# Reading the interface between a minibinder and a bacterial prolyl isomerase

The starting design is a 64-residue minibinder with an extended leading segment and three helices, and its target is a bacterial peptidyl-prolyl cis-trans isomerase.

Target: MEIEKDRVVTMHYTLRGDNGSVLDSSEGKDPLSYLHGHGNLIPGLETRIEGKTAGEEMDVQVPSGEAYGAVDPEKKFDVPRSQFPPDAELEPGSQFRAEGEGGPVVVRVDSVEGDTVKIDANHPLAGVDLNFKVKVVEVREATAEEIEHGHSHGAGGHSH

Starting design: QNLKKIKKITRQDKLAEEIVSDFGLSSKAYSKVLQMAEEYFPDDEIDYESREEFREEFRKYLRQ

In silico complex, binder last:
Amino acid sequence: MEIEKDRVVTMHYTLRGDNGSVLDSSEGKDPLSYLHGHGNLIPGLETRIEGKTAGEEMDVQVPSGEAYGAVDPEKKFDVPRSQFPPDAELEPGSQFRAEGEGGPVVVRVDSVEGDTVKIDANHPLAGVDLNFKVKVVEVREATAEEIEHGHSHGAGGHSH
Amino acid sequence: QNLKKIKKITRQDKLAEEIVSDFGLSSKAYSKVLQMAEEYFPDDEIDYESREEFREEFRKYLRQ
Repeated sequence: MEIEKDRVVTMHYTLRGDNGSVLDSSEGKDPLSYLHGHGNLIPGLETRIEGKTAGEEMDVQVPSGEAYGAVDPEKKFDVPRSQFPPDAELEPGSQFRAEGEGGPVVVRVDSVEGDTVKIDANHPLAGVDLNFKVKVVEVREATAEEIEHGHSHGAGGHSH
Repeated sequence: QNLKKIKKITRQDKLAEEIVSDFGLSSKAYSKVLQMAEEYFPDDEIDYESREEFREEFRKYLRQ
């Protein structure tokens, strides 16, 4: 059974950044399952494993534009220090929760320049090319409920 | 410009962001993963073992 739209894929993965360091791996742990063809994974990964079958292993190179995108300068903001909690430690790399138009977002401090804090709301892997080593464990047909909800845990994730 | 109220980050925020990137999930998954993490950890008390348990349970949950 090949990986295609409306099939649930179970796979092991090892994710590396562009410097070759391992960011995460499922080896020795439970594999990941997802509903294919519904945008649940980054697009560069989904498209490159289409057509694969259980038992196949592959190295998948995902350019940043098909992963978490290029660094977007419009997601960088100058914010007055007074908008932060008064007891906040403001250093480059410090993380905060902000409320954006699309809901909560993690922001990171780029620098503190007097009373101005330069923050970044980009995804931490924006601009990063990724490598996934994938081992396909299983491919199955999705249930009607999974397809209706658009993800592999549709019954368990849709209302609870 | 459109960033409102800035608060201290929670461990659930960090965990949700990590899961999205580590599992190669679409960025659209962040809010849902965060909601699941907040339900699983109602307090901001996540030690390393509990964090790893949630990640394992999340992988199993996706199989249901």

All the structures and binding effects here come from computer prediction, with no laboratory measurement behind them.

The binder's leading segment pairs backbone to backbone with the target's R97 and E99. Helix 1 runs from that region toward the target's Y13 and L32, and the loop after it hydrogen-bonds to the target's N40, I42 and Y68. Helix 2 rests on the target's P104, while helix 3 faces the target's charged D24, K29 and D30.

Each trial is compared with the working design, the best one so far.

## Trial 1: F23→L and G24→L

The binder's F23, in helix 1, packs against the target's Y13 and L32. Next door, the binder's G24 forms a backbone hydrogen bond with the target's I42.

Introduced together, these replacements are a large setback for predicted binding, and neither is kept. No reliable bound pose emerges. Leucine may fill the ring's space poorly, or a side chain at 24 may crowd a turn that suits glycine.

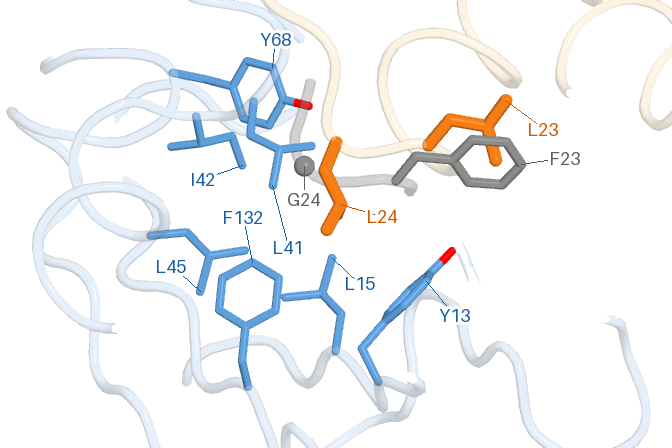
F23→L and G24→L near the target's Y13, I42 and Y68, with old side chains in gray, new ones in orange and target residues in blue. In every panel, a dashed line is a polar contact in that particular model; only those that persist from model to model count as bonds in the text.

## Trial 2: D13→N and R59→M

In helix 1, the binder's D13 forms a salt bridge with the target's R97. In helix 3, the binder's R59 hydrogen-bonds to the target's Y13, pairs with its D24 and packs on its P31.

Where these replacements are made, predicted affinity falls sharply, so both are dropped. The variant has no convincing placement on the target. Each replacement removes a charge that had an opposite partner, and either loss could matter.

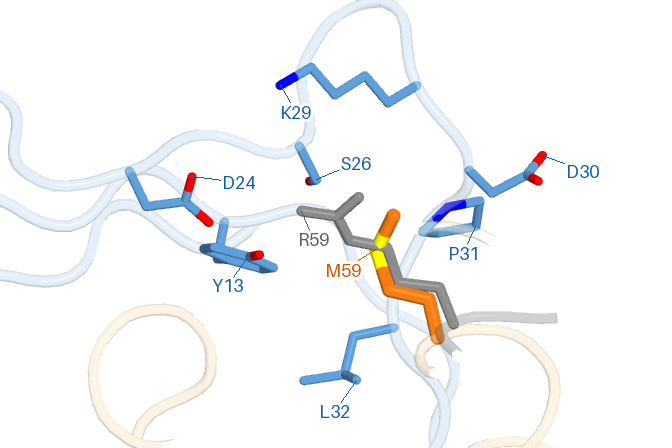
R59→M laid onto the earlier design's pose, near the target's Y13, D24 and P31.

## Trial 3: E17→Q and R63→K

The binder's E17, in helix 1, lies against the target's V106 and P124 and forms a salt bridge with its R108. R63, at the end of helix 3, touches the target's S33.

The predicted effect on binding is neutral, and the working design stays. Q17 keeps the packing and trades the salt bridge for a hydrogen bond to the target's Q95. K63 still reaches the target's S33. Similar length probably lets both newcomers do much the same job.

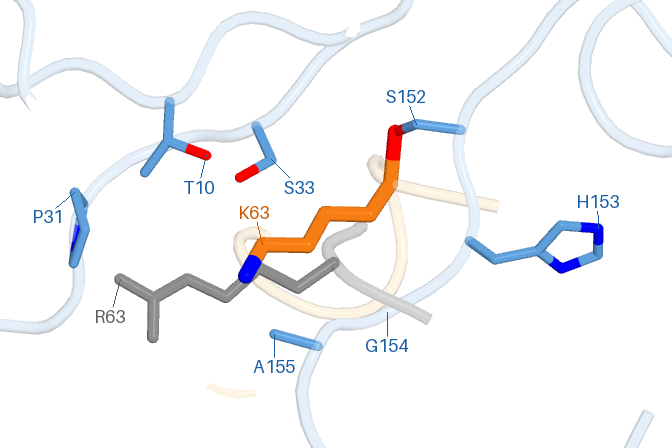
R63→K near the target's S33 and S152.

## Trial 4: D22→L and K28→Y

The binder's D22, in helix 1, sits against the target's D24, putting like charges together. K28, in helix 2, hydrogen-bonds to the backbone of the target's H38.

The binder bearing both replacements is predicted to stick far worse than the working design and is set aside. Its position on the target is uncertain. Any relief from charge repulsion may be outweighed by putting leucine beside a charged group, or by losing the lysine's hydrogen bond.

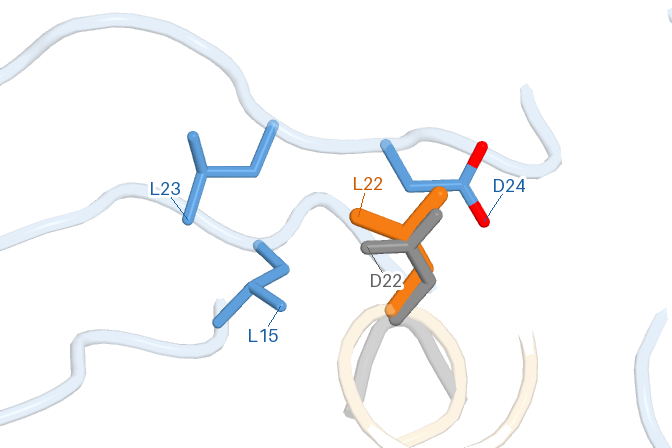
D22→L near the target's L15, L23 and D24.

## Trial 5: E52→D and R59→P

Both positions lie in helix 3. E52 pairs with the target's K29, and R59 links the target's Y13 and D24.

The pair strongly destabilizes the modelled complex and is not kept. No dependable pose remains. Proline cannot make arginine's polar contacts and tends to break helices, while the shorter aspartate may struggle to reach its partner.

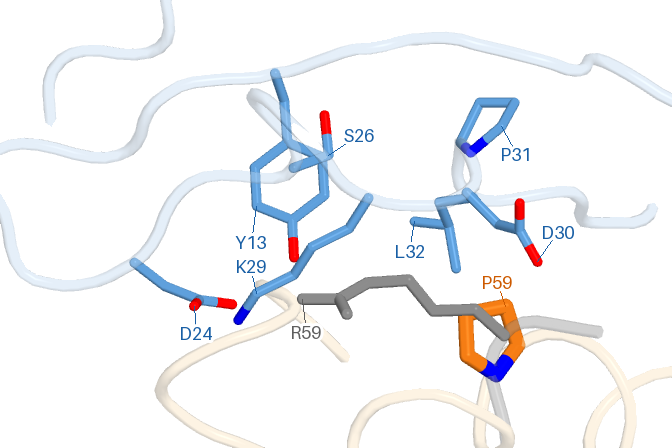
R59→P laid out near the target's Y13, D24 and K29.

## Trial 6: K14→H and L25→K

The binder's K14, in helix 1, only grazes the target's Q95. L25, in the following loop, hydrogen-bonds through its backbone to the target's Y68.

These replacements are a major setback for predicted binding, so the working design stands. The prediction settles on no clear arrangement. Lysine could make the same backbone bond, but its charge may be unwelcome near the target's hydrophobic L41 and I42. Histidine's share is unknown.

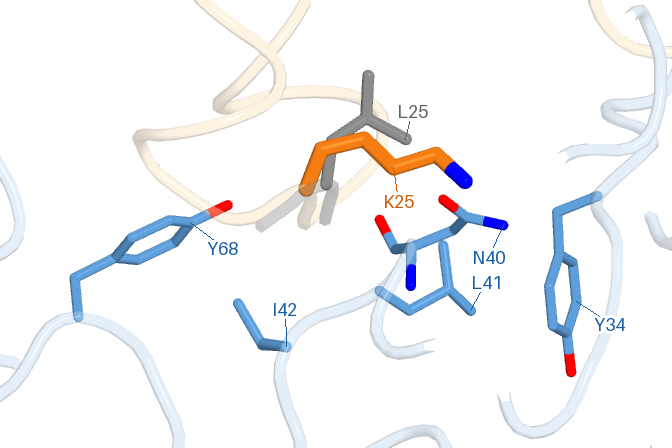
L25→K laid onto the earlier design's pose, near the target's L41, I42 and Y68.

## Trial 7: E17→D and R63→Q

The binder's E17 contacts the target's V106, P124 and R108, while its R63 rests on the target's S33.

With these changes, computed affinity drops steeply, and both are discarded. No trustworthy pose is found. Compared with trial 3, this suggests that length matters more than charge at 17, that 63 needs a long, positive side chain, or both.

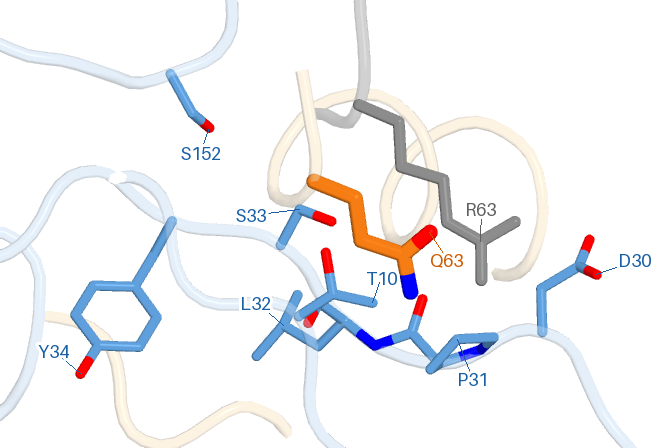
R63→Q laid onto the earlier design's pose, near the target's P31, S33 and S152.

## Trial 8: A29→Y and R55→K

The binder's A29, in helix 2, has no consistent contact with the target. R55, in helix 3, forms a salt bridge with the target's D24.

The predicted effect on binding is favorable, and this variant becomes the working design. Y29 packs on the target's N40 and hydrogen-bonds to it, while K55 preserves the salt bridge. The binder's S26 and K28 also gain contacts with that asparagine, and its S21 shifts from the target's L125 to Y68. A fuller grip around the target's N40 is a plausible reason, though neither replacement is tested alone.

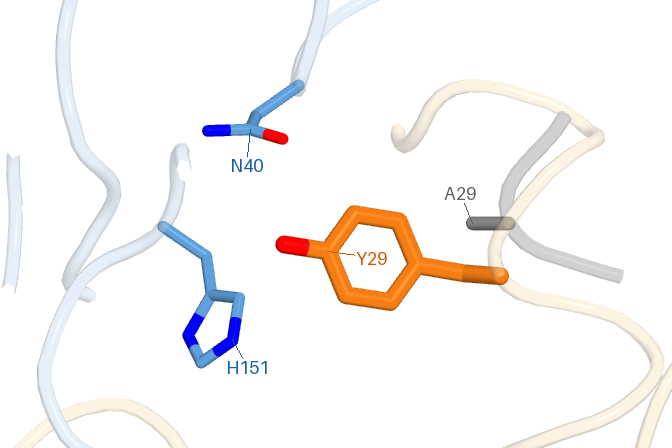
A29→Y near the target's N40 and H151.

## Trial 9: K7→E and L25→F

The binder's K7, in the leading segment, and L25 both make backbone hydrogen bonds, to the target's R97 and Y68 respectively.

This variant is expected to stick much less well than the working design, which is retained. It cannot be placed with confidence. Both new residues could offer the same backbone bonds, so the contacts don't explain the loss. Phenylalanine may be too bulky, or the charge reversal may be costly.

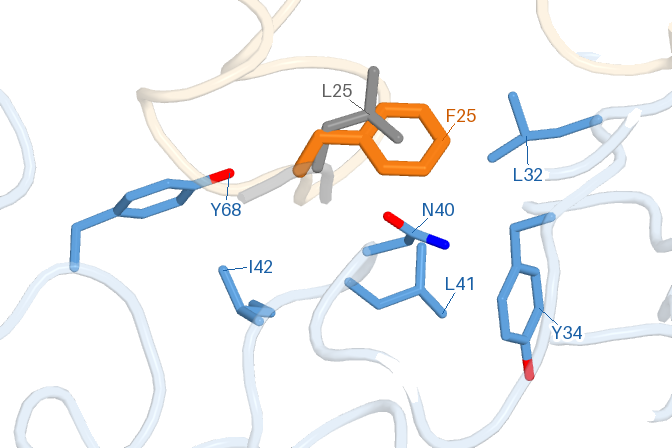
L25→F laid onto the earlier design's pose, near the target's L32, L41 and Y68.

## Trial 10: D13→W and R59→Y

The binder's D13 pairs with the target's R97. In the current working design, R59 hydrogen-bonds to the target's Y13 and to the backbone of its D30.

The result is a severely destabilized complex in the prediction, and neither replacement survives. There is no clear pose to inspect. Large rings apparently cannot stand in for this pair of charges. Every variant that changes R59 fares badly, although each carries a second replacement.

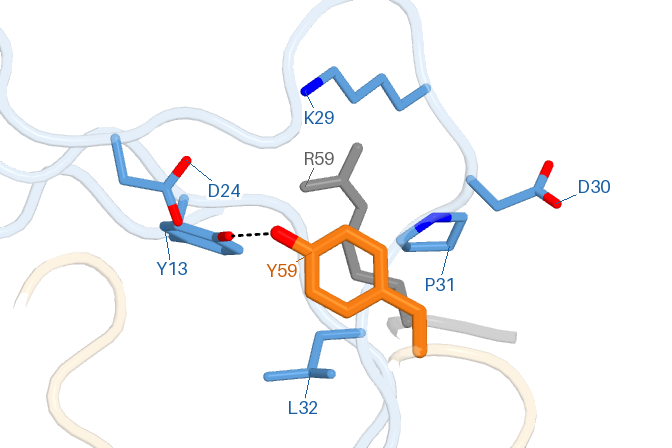
R59→Y near the target's Y13, D24 and D30.

## Trial 11: L3→T and F23→N

Near the start of the binder, L3 packs on the target's F77 and A98. The binder's F23 lies against the target's Y13 and L32.

Together, the replacements set predicted binding back a long way and are dropped. The bound arrangement is unresolved. Both put a smaller, polar side chain into a hydrophobic contact. Along with trial 1, this is consistent with position 23 needing its ring, without proving it.

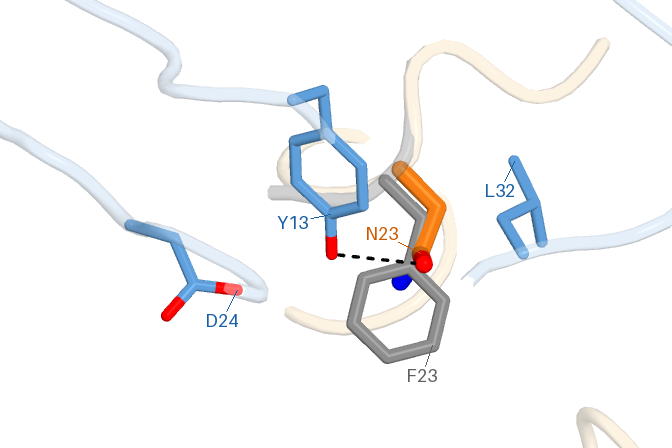
F23→N near the target's Y13, D24 and L32.

## Trial 12: K5→E and L34→R

The binder's K5, in the leading segment, rests on the target's E99. L34, in helix 2, packs on the target's P104.

Predicted affinity is roughly preserved, and the working design is unchanged. E5 only brushes the target. R34 still packs on the proline, though it and the binder's K7 now sit near the like-charged R97 of the target. Arginine's long hydrocarbon stem probably substitutes for leucine.

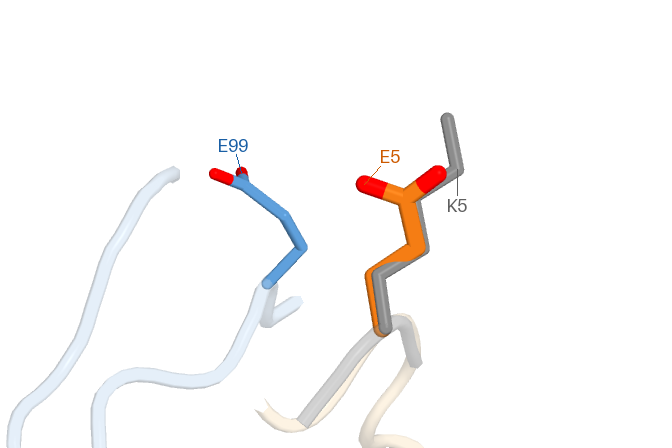
K5→E beside the target's E99.

## Trial 13: K14→L and Y30→F

The binder's K14 makes only glancing contact with the target's Q95. Y30, in helix 2, packs on the target's P104.

The computed verdict on binding is favorable, and both replacements join the working design. L14 packs against the target's Q95, and F30 reaches its V106 as well as P104. The binder's K8 and I9 add packing on the target's P85 and R97, respectively. Less polar side chains probably settle more closely against this strand surface, but the credit belongs to the pair.

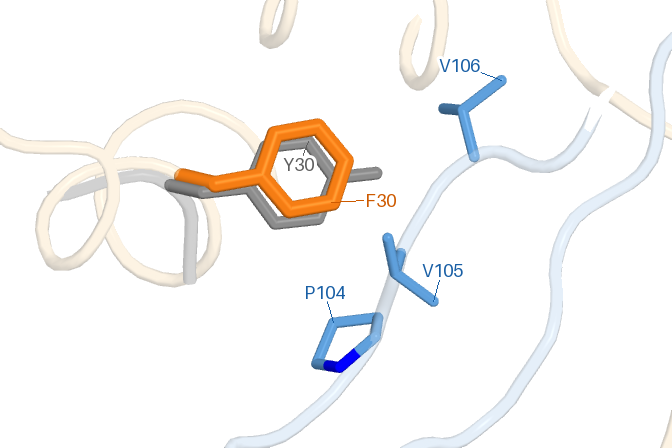
Y30→F near the target's P104, V105 and V106.

## Trial 14: K5→N and E17→Q

The binder's K5 now just skims the target's R97, A98 and E99. E17 retains its packing and its salt bridge to the target's R108.

The variant is predicted to stick about as well as the working design and is not adopted. N5 remains peripheral, and Q17 keeps its hold on the target's V106 and P124. The salt bridge goes, as does the binder's K8 contact with the target's P85, apparently at little cost.

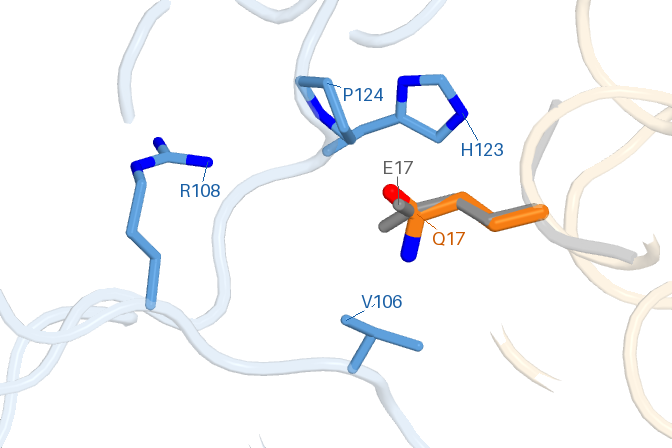
E17→Q near the target's V106, R108 and P124.

## Trial 15: E17→Q and S31→A

Here the binder's E17, which contacts the target's V106, P124 and R108, changes alongside S31, a helix 2 residue at the edge of the target's P104.

The modelled complex is about as stable as before, so the working design stays. A31 packs on the proline, and the binder's K8 adds packing on the target's D87. Q17 again keeps its packing without the salt bridge, reinforcing the idea that reach matters more than charge there.

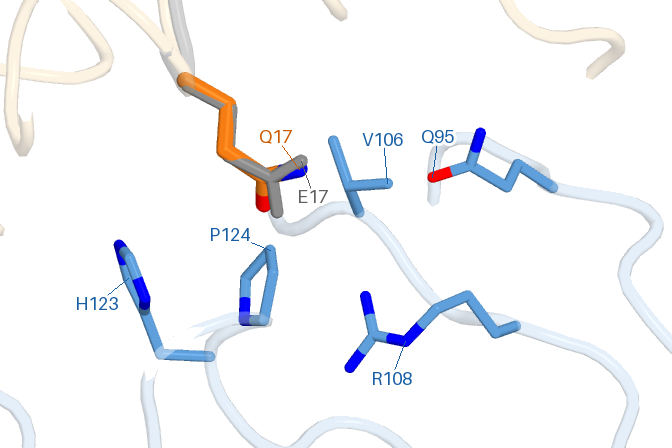
E17→Q among the target's Q95, V106, R108 and P124.

## Trial 16: L25→I and L62→F

The binder's L25 hydrogen-bonds through its backbone to the target's Y68. L62, in helix 3, does the same with the target's S152.

This pair is a setback for predicted binding and is not kept. I25 retains its bond, while F62 packs on the target's N40 and moves its backbone bond to the target's H151. Despite some gains elsewhere, the binder's S21, S26 and K28 lose contacts with the target's Y68, N40 and H38, respectively. The added ring or isoleucine's different branching may disturb the fit around this loop.

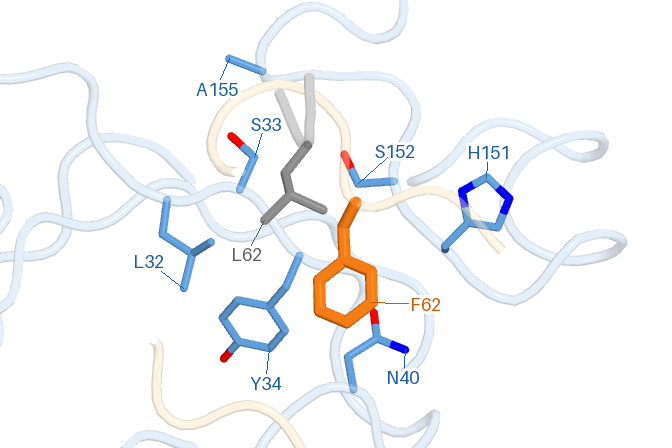
L62→F near the target's N40, H151 and S152.

## What this target wants

The best design overall comes from trial 13 and carries K14→L, A29→Y, Y30→F and R55→K. It is predicted to bind far better than the starting design, with a confidently modelled interface.

Final design: QNLKKIKKITRQDLLAEEIVSDFGLSSKYFSKVLQMAEEYFPDDEIDYESREEFKEEFRKYLRQ

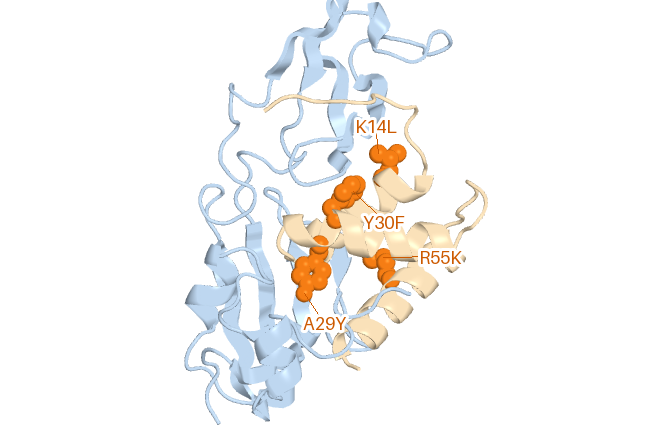
The whole final complex, with the target in pale blue, the binder in pale orange and side chains that differ from the start as orange spheres.

Since replacements come in pairs, each position's preference is an inference. The predictions favor hydrophobic binder residues along the target's strands: L3, I6 and I9 in the leading segment, L14 against the target's Q95, and F30 against its P104 and V106. They also favor keeping the binder's F23, G24 and L25 at the turn out of helix 1, with Y29 packing and hydrogen-bonding to the target's N40.

Among the charges, they favor the binder's D13 opposite the target's R97, lysine at 55 opposite the target's D24, and arginine at 59 reaching the target's Y13, D24 and D30. Binder position 17 accepts glutamate or glutamine, 63 accepts arginine or lysine, and 5, 31 and 34 show some freedom.

The predictions argue against shrinking the binder's F23, altering its G24 and L25, replacing D13 or R59, or shortening residue 17. Even removing a like-charge contact, as at the binder's D22, is no guarantee of better predicted binding.